Mutations in a nanobody against human RPUSD3

The nanobody covered a surface of human RPUSD3 built from helices, strands and loops, where charged side chains lay among exposed backbone groups and small hydrophobic patches. All structures and binding effects described here were computed, not measured.

Target sequence: LGVRPVPEDAGFGTEARHQRQPRGSCQRSGPLGDQPFAGLLPKNLSREELVDALRAAVVDRKGPLVTLNKPQGLPVTGKPGELTLFSVLPELSQSLGLREQELQVVRASGKESSGLVLLSSCPQTASRLQKYFTHARRAQRPTATYCAVTDGIPAASEGKIQAALKLEHIDGVNLTVPVKAPSRKDILEGVKKTLSHFRVVATGSGCALVQLQPLTVFSSQLQVHMVLQLCPVLGDHMYSARVGTVLGQRFLLPAENNKPQRQVLDEALLRRLHLTPSQAAQLPLHLHLHRLLLPGTRARDTPVELLAPLPPYFSRTLQCLGLRLQ

Starting nanobody: EVQLVESGGGLVKPGGSLRLSCAASGFTFSNYAAAWFRQAPGKEREFVSAISWSGSTYYADSVKGRFTISRDNAKNSLYLQMNSLRAEDTAVYYCAATPGYEDFYSSYEYDYWGQGTLVTVSS

Co-folded model of the target and the binder:
């Protein structure tokens, strides 16, 4: 686990070869009906159980920095009373032996994604790194690389995705909606231009393993960016319905007609994944913050690379589809 | 013209209370997340509290249980009720806002900022 497809430079580095994979094989690991996806958080997790899970998810500790591999589906923030990463930071700090120092989130994957979370027990370090990440993004120097499995293969092997996005309240659900040709008034109403880079690392079985590097911060931007490429992320039960198919051709559908619904996969893909339609409706989002570049200790030092291993369900999907990170 | 203007700062004794206000204009405040940050002399600006555009609230551990953030979208205003004040709460408090941002923890990701209001807690 933890195989890296890309060297540690600021961009994608050495190009991973787009290769034709052998037919993938995967074995069922026990009954799929009751436990379809390994490595997910249990439902109805107590506060103590969450702290224990996060302690077990620590992948690195260096000075004031603590690095976690966040499980999919754990929100970083939420409403008062909800169990979130932020809500249990004091207990996690105590569990790690940090002298009542407040752990602060420096950088995190979102609720629906898994992967790296960087925490600091030192406020000065947290501020410095937050500044570093923001300035790097504004300078179009990516520091974060996500891995995703997509349903569909992007037409280009790499590129940039630009979209103006807005949050919409629809029937009590917060949705991210693209806005065409935003006006100045639209921007003042909360439309924000977003940007990400992508590179296809491997293809197989009508799916792609894609590296994504966001250069902006906006709710659900990578999921919507991939929908705009007509290649929804596997397990995207929020936005995948915006891609329709007629006679083998994919089209974008109006967001107002395509509220969240469970992703529907074609029969051939279900067979490759060894999933029933009911099990596919429970697919976790295959979006994982795999790599972060940190600045070196001194200005001239090489960047430090942090890695989070792929979750077991992600690795299983790669095996089933014949995809490799290298 | 986008503006955020803080008010309500002042001198208060430990254990006392203050209510900070932030008036927003020049943009559609209800579509933005909003937050309070503070900066003590010689220290880094630090997160205090945030409220999402949908009303979810977040607090730094140092203020949890003592401070309450709220917003009034009809008045384009953000508030911070500060109770049980301590000397360590002495700082300039800043109001900030950004669209579509639900990860509130980095000050560098907020688009708009006020000029600050000073809160001094001393005996």

Residues are numbered sequentially along each chain, not by an antibody scheme. Each variant was built from and compared with the reference, the best design up to that point.

The first variant changed binder tyrosine 32 to tryptophan in CDR1 and tyrosine 108 to histidine in CDR3. Tyr32 had hydrogen-bonded to the backbone of target Ile187 and Leu188. Tyr108 had bonded to target Ser127 and lain along Gln130, Lys131 and Thr134. With both mutations in place, the binder was predicted to bind far worse. Trp32 touched only target Gly190, and His108 grazed Thr134 and Arg137. Lost hydrogen bonds at either site could have been responsible.

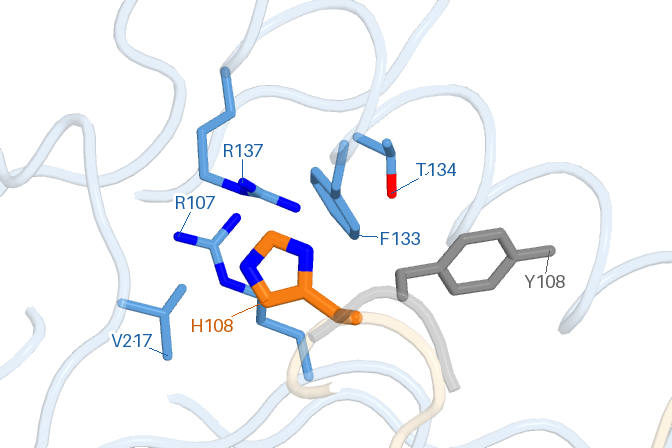
Tyrosine 108 to histidine near target Thr134 and Arg137, with the old binder overlaid on the new pose (old side chain gray, new orange, target blue). These views use one predicted model apiece and draw its polar contacts as dashes; some don't hold up in repeat predictions, and the text doesn't count them.

The next variant paired tyrosine 108 to histidine with serine 106 to glycine, whose serine had rested on target Gln130. Given these mutations, the binder was expected to bind far worse. Gly106 made no lasting contact, His108 only brushed the target, and binder Glu109 lost its salt bridge to target Arg137, suggesting a loosened CDR3.

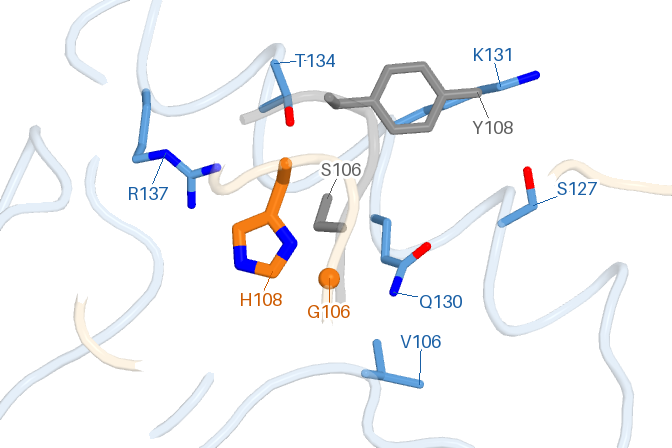
Tyrosine 108 to histidine and serine 106 to glycine, with target Ser127, Gln130 and Arg137.

Serine 107 to proline was then combined with tyrosine 108 to histidine. Binder Ser107 had only skimmed target Gln130. The pair seemed highly unfavorable to predicted binding. No reliable pose emerged, so contacts could not explain the result.

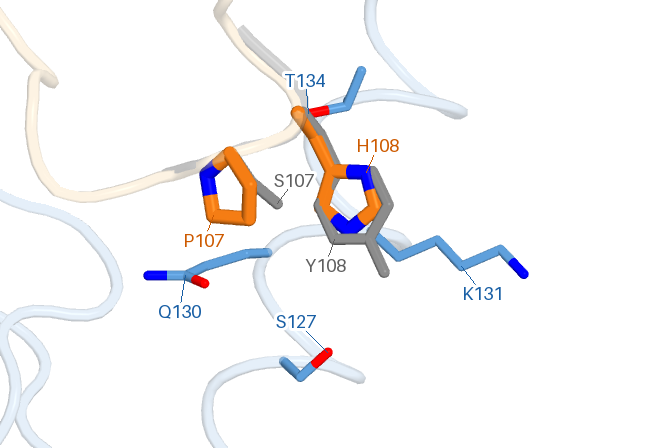
Serine 107 to proline and tyrosine 108 to histidine, with target Ser127, Gln130 and Thr134.

Aspartate 103 to leucine, at a CDR3 position with no stable target contact, was also tried with tyrosine 108 to histidine. This variant came out far behind the reference in the calculations. Its placement was again too uncertain to interpret.

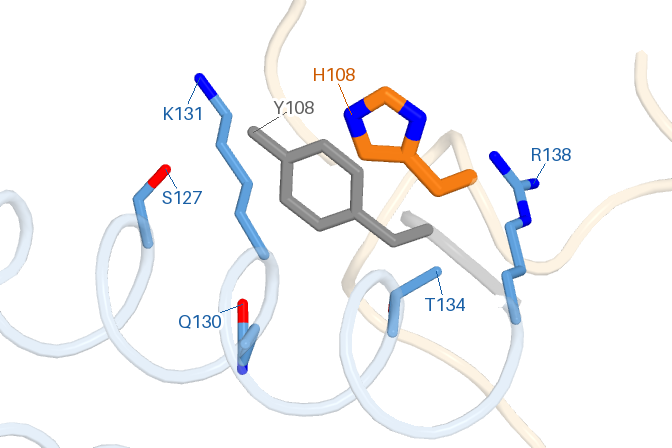
Tyrosine 108 to histidine, with target Ser127, Thr134 and Arg138.

Another variant combined serine 56 to aspartate, aspartate 103 to glutamate and tyrosine 108 to histidine. Ser56, in CDR2, had leaned on target Lys79. Once these were made, the modelled interaction was weakened. Asp56 formed a salt bridge with Lys79, and Glu103 reached target Val76 and Thr77. However, His108 made little contact, binder Trp53 lost some packing and the Glu109 salt bridge disappeared, which probably outweighed the gains.

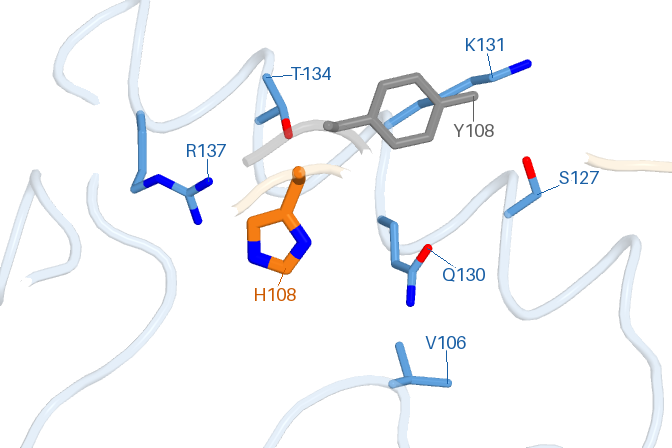
Tyrosine 108 to histidine, with target Val106, Gln130, Thr134 and Arg137.

Three CDR3 mutations followed: threonine 98 to glutamate, tyrosine 101 to leucine and serine 106 to aspartate. On the target, Thr98 had grazed Lys192, Tyr101 had sat against Val217 and Ser106 against Gln130. With these in place, the binder was predicted to bind better, and it became the reference. Glu98 formed a salt bridge with Lys192, Leu101 scarcely reached Val217, and Asp106 stayed on Gln130. Binder Asp111 also gained a salt bridge to target Arg138. Better charge pairing plausibly helped, though no single mutation could be credited.

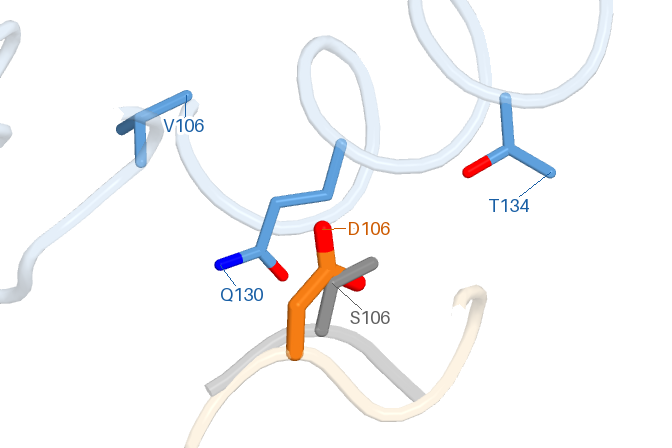
Serine 106 to aspartate, with target Val106, Gln130 and Thr134.

Next came serine 54 to threonine in CDR2 and aspartate 103 to glutamate. Ser54 had brushed target Asn174, while Asp103 by now touched target Val76 and hydrogen-bonded to Thr77. Given this pair, the binder was expected to bind slightly better, and both were carried forward. Glu103 kept the same partners, Thr54 remained peripheral, and binder Tyr105 gained contact with target Phe86, perhaps reflecting a closer fit of CDR3.

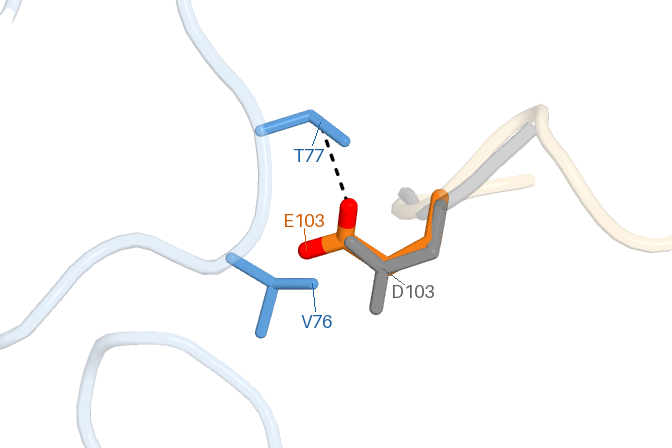
Aspartate 103 to glutamate, with target Val76 and Thr77.

Threonine 54 to glutamate was tried with tyrosine 108 to histidine. Thr54 had lightly touched target His169 and Asn174, and Tyr108 still bonded to target Ser127. The pair seemed inconsequential for predicted binding and was not kept. Glu54 hydrogen-bonded to Asn174. His108 lacked the Ser127 bond but now lay along the target helix from Ser127 to Thr134, suggesting that the revised CDR3 accommodated it better.

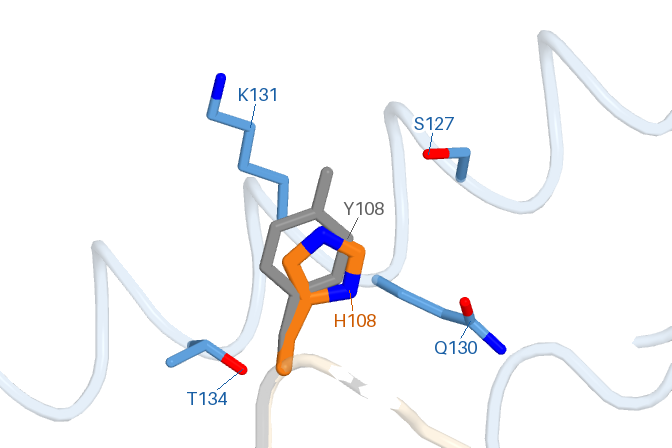
Tyrosine 108 to histidine, with target Ser127, Gln130, Lys131 and Thr134.

Tyrosine 32 to isoleucine was tested alone. Besides bonding to the target backbone, the tyrosine had nestled against Leu188 and Gly190. The variant came out far behind the reference in computed binding. Ile32 held no lasting contact, the pose shifted, and binder Thr28 lost its backbone bond to target Leu188. Since tryptophan had also lost the hydrogen bonds at position 32, tyrosine's ring and hydroxyl together probably anchored CDR1.

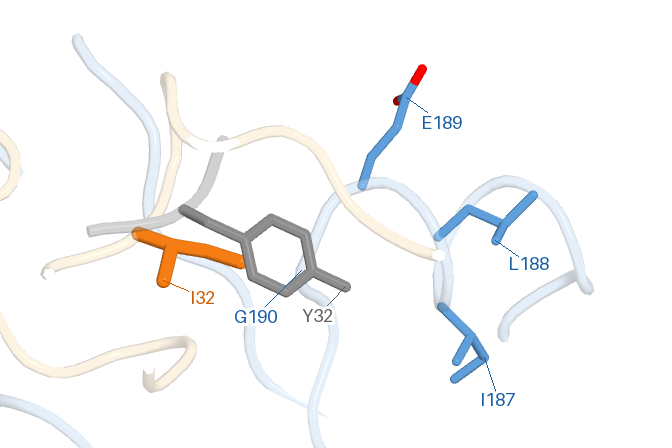
Tyrosine 32 to isoleucine, with target Ile187, Leu188, Glu189 and Gly190.

The next variant carried serine 56 to aspartate, aspartate 61 to arginine and tyrosine 108 to histidine. In the reference, Ser56 only skimmed target Lys79, as framework Asp61 did target Pro90. Once these were made, the modelled interaction was about as strong as before, and the reference stood. Asp56 and Arg61 formed salt bridges with target Lys79 and Glu102, respectively. Lost packing by binder Tyr58 and binder Glu102 may have offset them.

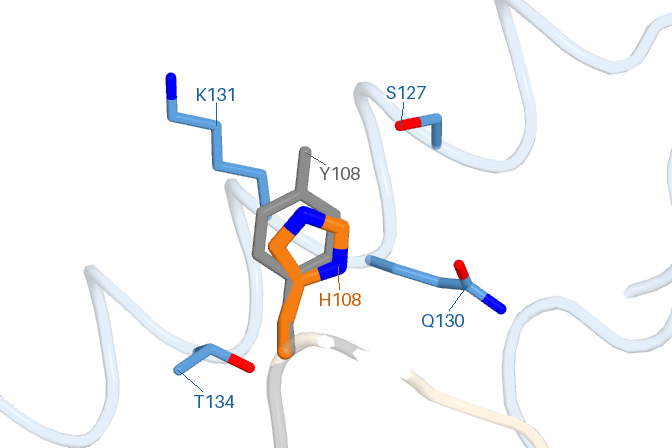
Tyrosine 108 to histidine beside target Ser127, Gln130, Lys131 and Thr134.

Asparagine 31 to arginine in CDR1 was then grouped with aspartate 61 to arginine and tyrosine 108 to histidine. Asn31 had hydrogen-bonded to the backbone of target Glu189. With these in place, the binder was predicted to bind about the same, and none was retained. Arg31 formed a salt bridge with target Glu168 and bonded to the backbone of Leu167. Arg61 sat near target Arg47, and that repulsion, with packing lost elsewhere, possibly cancelled the gains.

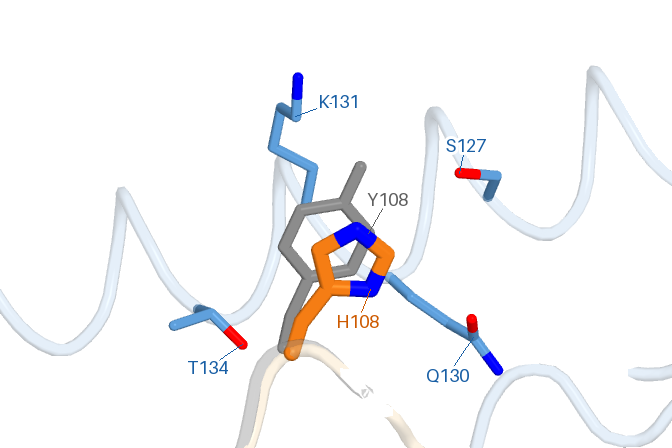
Tyrosine 108 to histidine, shown with target Ser127, Gln130 and Lys131.

Glutamate 102 to aspartate in CDR3 was paired with tyrosine 108 to histidine. Binder Glu102 had rested against target Ser219. Given both, the binder was expected to bind slightly better, and it became the reference. Asp102 added a hydrogen bond to Ser219, while His108 lay on the helix and made a backbone hydrogen bond with target Thr134. The shorter acid may have suited Ser219, but its effect was not isolated.

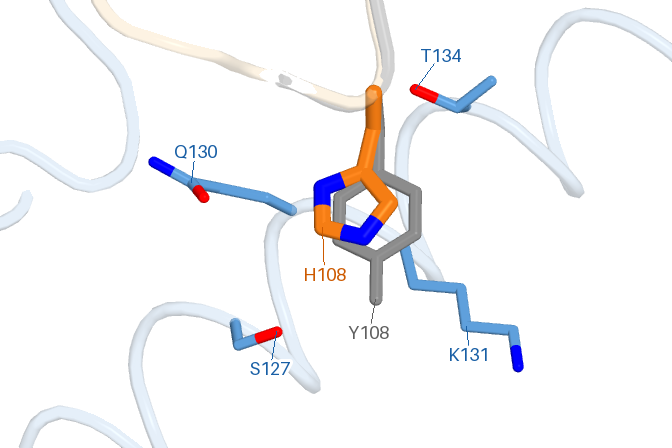
Tyrosine 108 to histidine near target Ser127, Gln130, Lys131 and Thr134.

Proline 99 to glutamine altered a CDR3 residue that had sat against target Gly190. It seemed unfavorable to predicted binding. Gln99 bonded to the Gly190 backbone and reached target Lys192 and Phe218, but CDR1 lost contacts, including the bond from Tyr32 to target Ile187. Proline's rigidity may have helped both loops seat together.

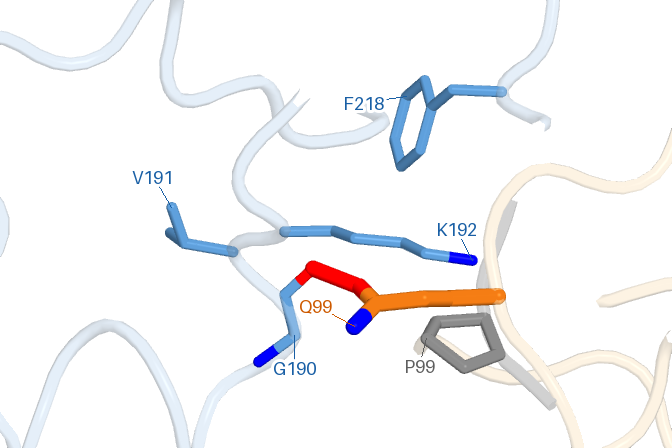
Proline 99 to glutamine, with target Gly190, Lys192 and Phe218.

Aspartate 106 to asparagine removed a binder charge that had lain against target Gln130. The variant came out about level with the reference in computed binding and was not kept. Asn106 held the same contact, while gains and losses elsewhere apparently balanced, suggesting that charge mattered little here.

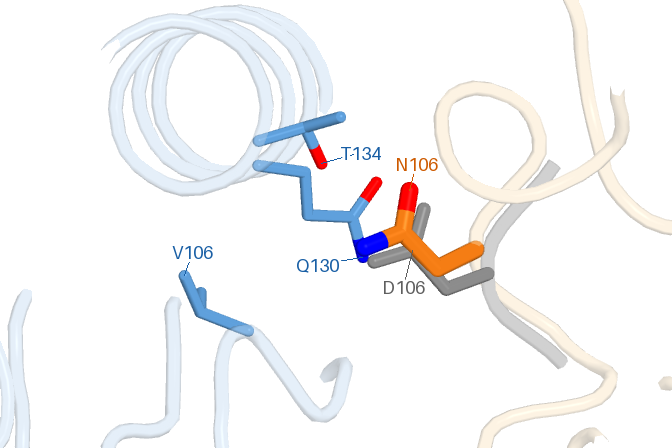
Aspartate 106 to asparagine, with target Val106, Gln130 and Thr134.

The best design carried serine 54 to threonine, threonine 98 to glutamate, tyrosine 101 to leucine, glutamate 102 to aspartate, aspartate 103 to glutamate, serine 106 to aspartate and tyrosine 108 to histidine. It was predicted to bind far better than the starting nanobody, with a confidently modelled interface.

Final sequence: EVQLVESGGGLVKPGGSLRLSCAASGFTFSNYAAAWFRQAPGKEREFVSAISWTGSTYYADSVKGRFTISRDNAKNSLYLQMNSLRAEDTAVYYCAAEPGLDEFYDSHEYDYWGQGTLVTVSS

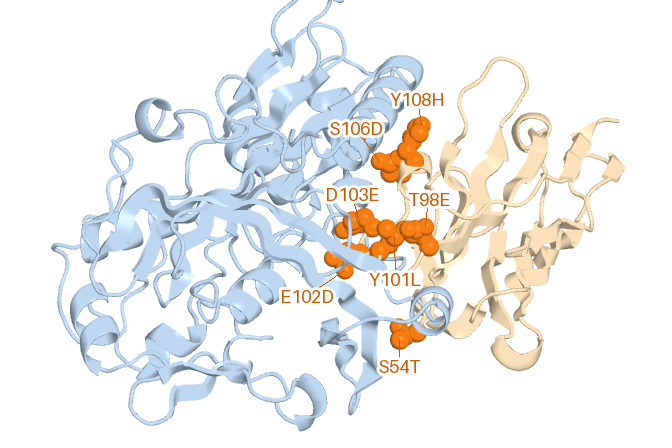
The final complex, with RPUSD3 pale blue, the nanobody pale orange and its mutated side chains as orange spheres.

Overall, the predictions favored a binder that held the target backbone from Ile187 to Gly190 through Thr28, Asn31 and especially Tyr32, with a compact, rigid Pro99 alongside. They favored acidic CDR3 side chains facing basic or hydroxyl-bearing target residues: Glu98 with Lys192, Asp111 with Arg138, Asp102 with Ser219 and Glu103 with Thr77. Binder Trp53, Tyr58 and Tyr105 supplied aromatic packing. Position 108 suited a ring lying along the target helix, which histidine achieved only after other mutations had accumulated, and position 106 accepted either aspartate or asparagine. The predictions argued against replacing Tyr32 or adding contacts at the expense of CDR1, and variants with extra salt bridges from binder positions 31, 56 or 61 showed no net gain.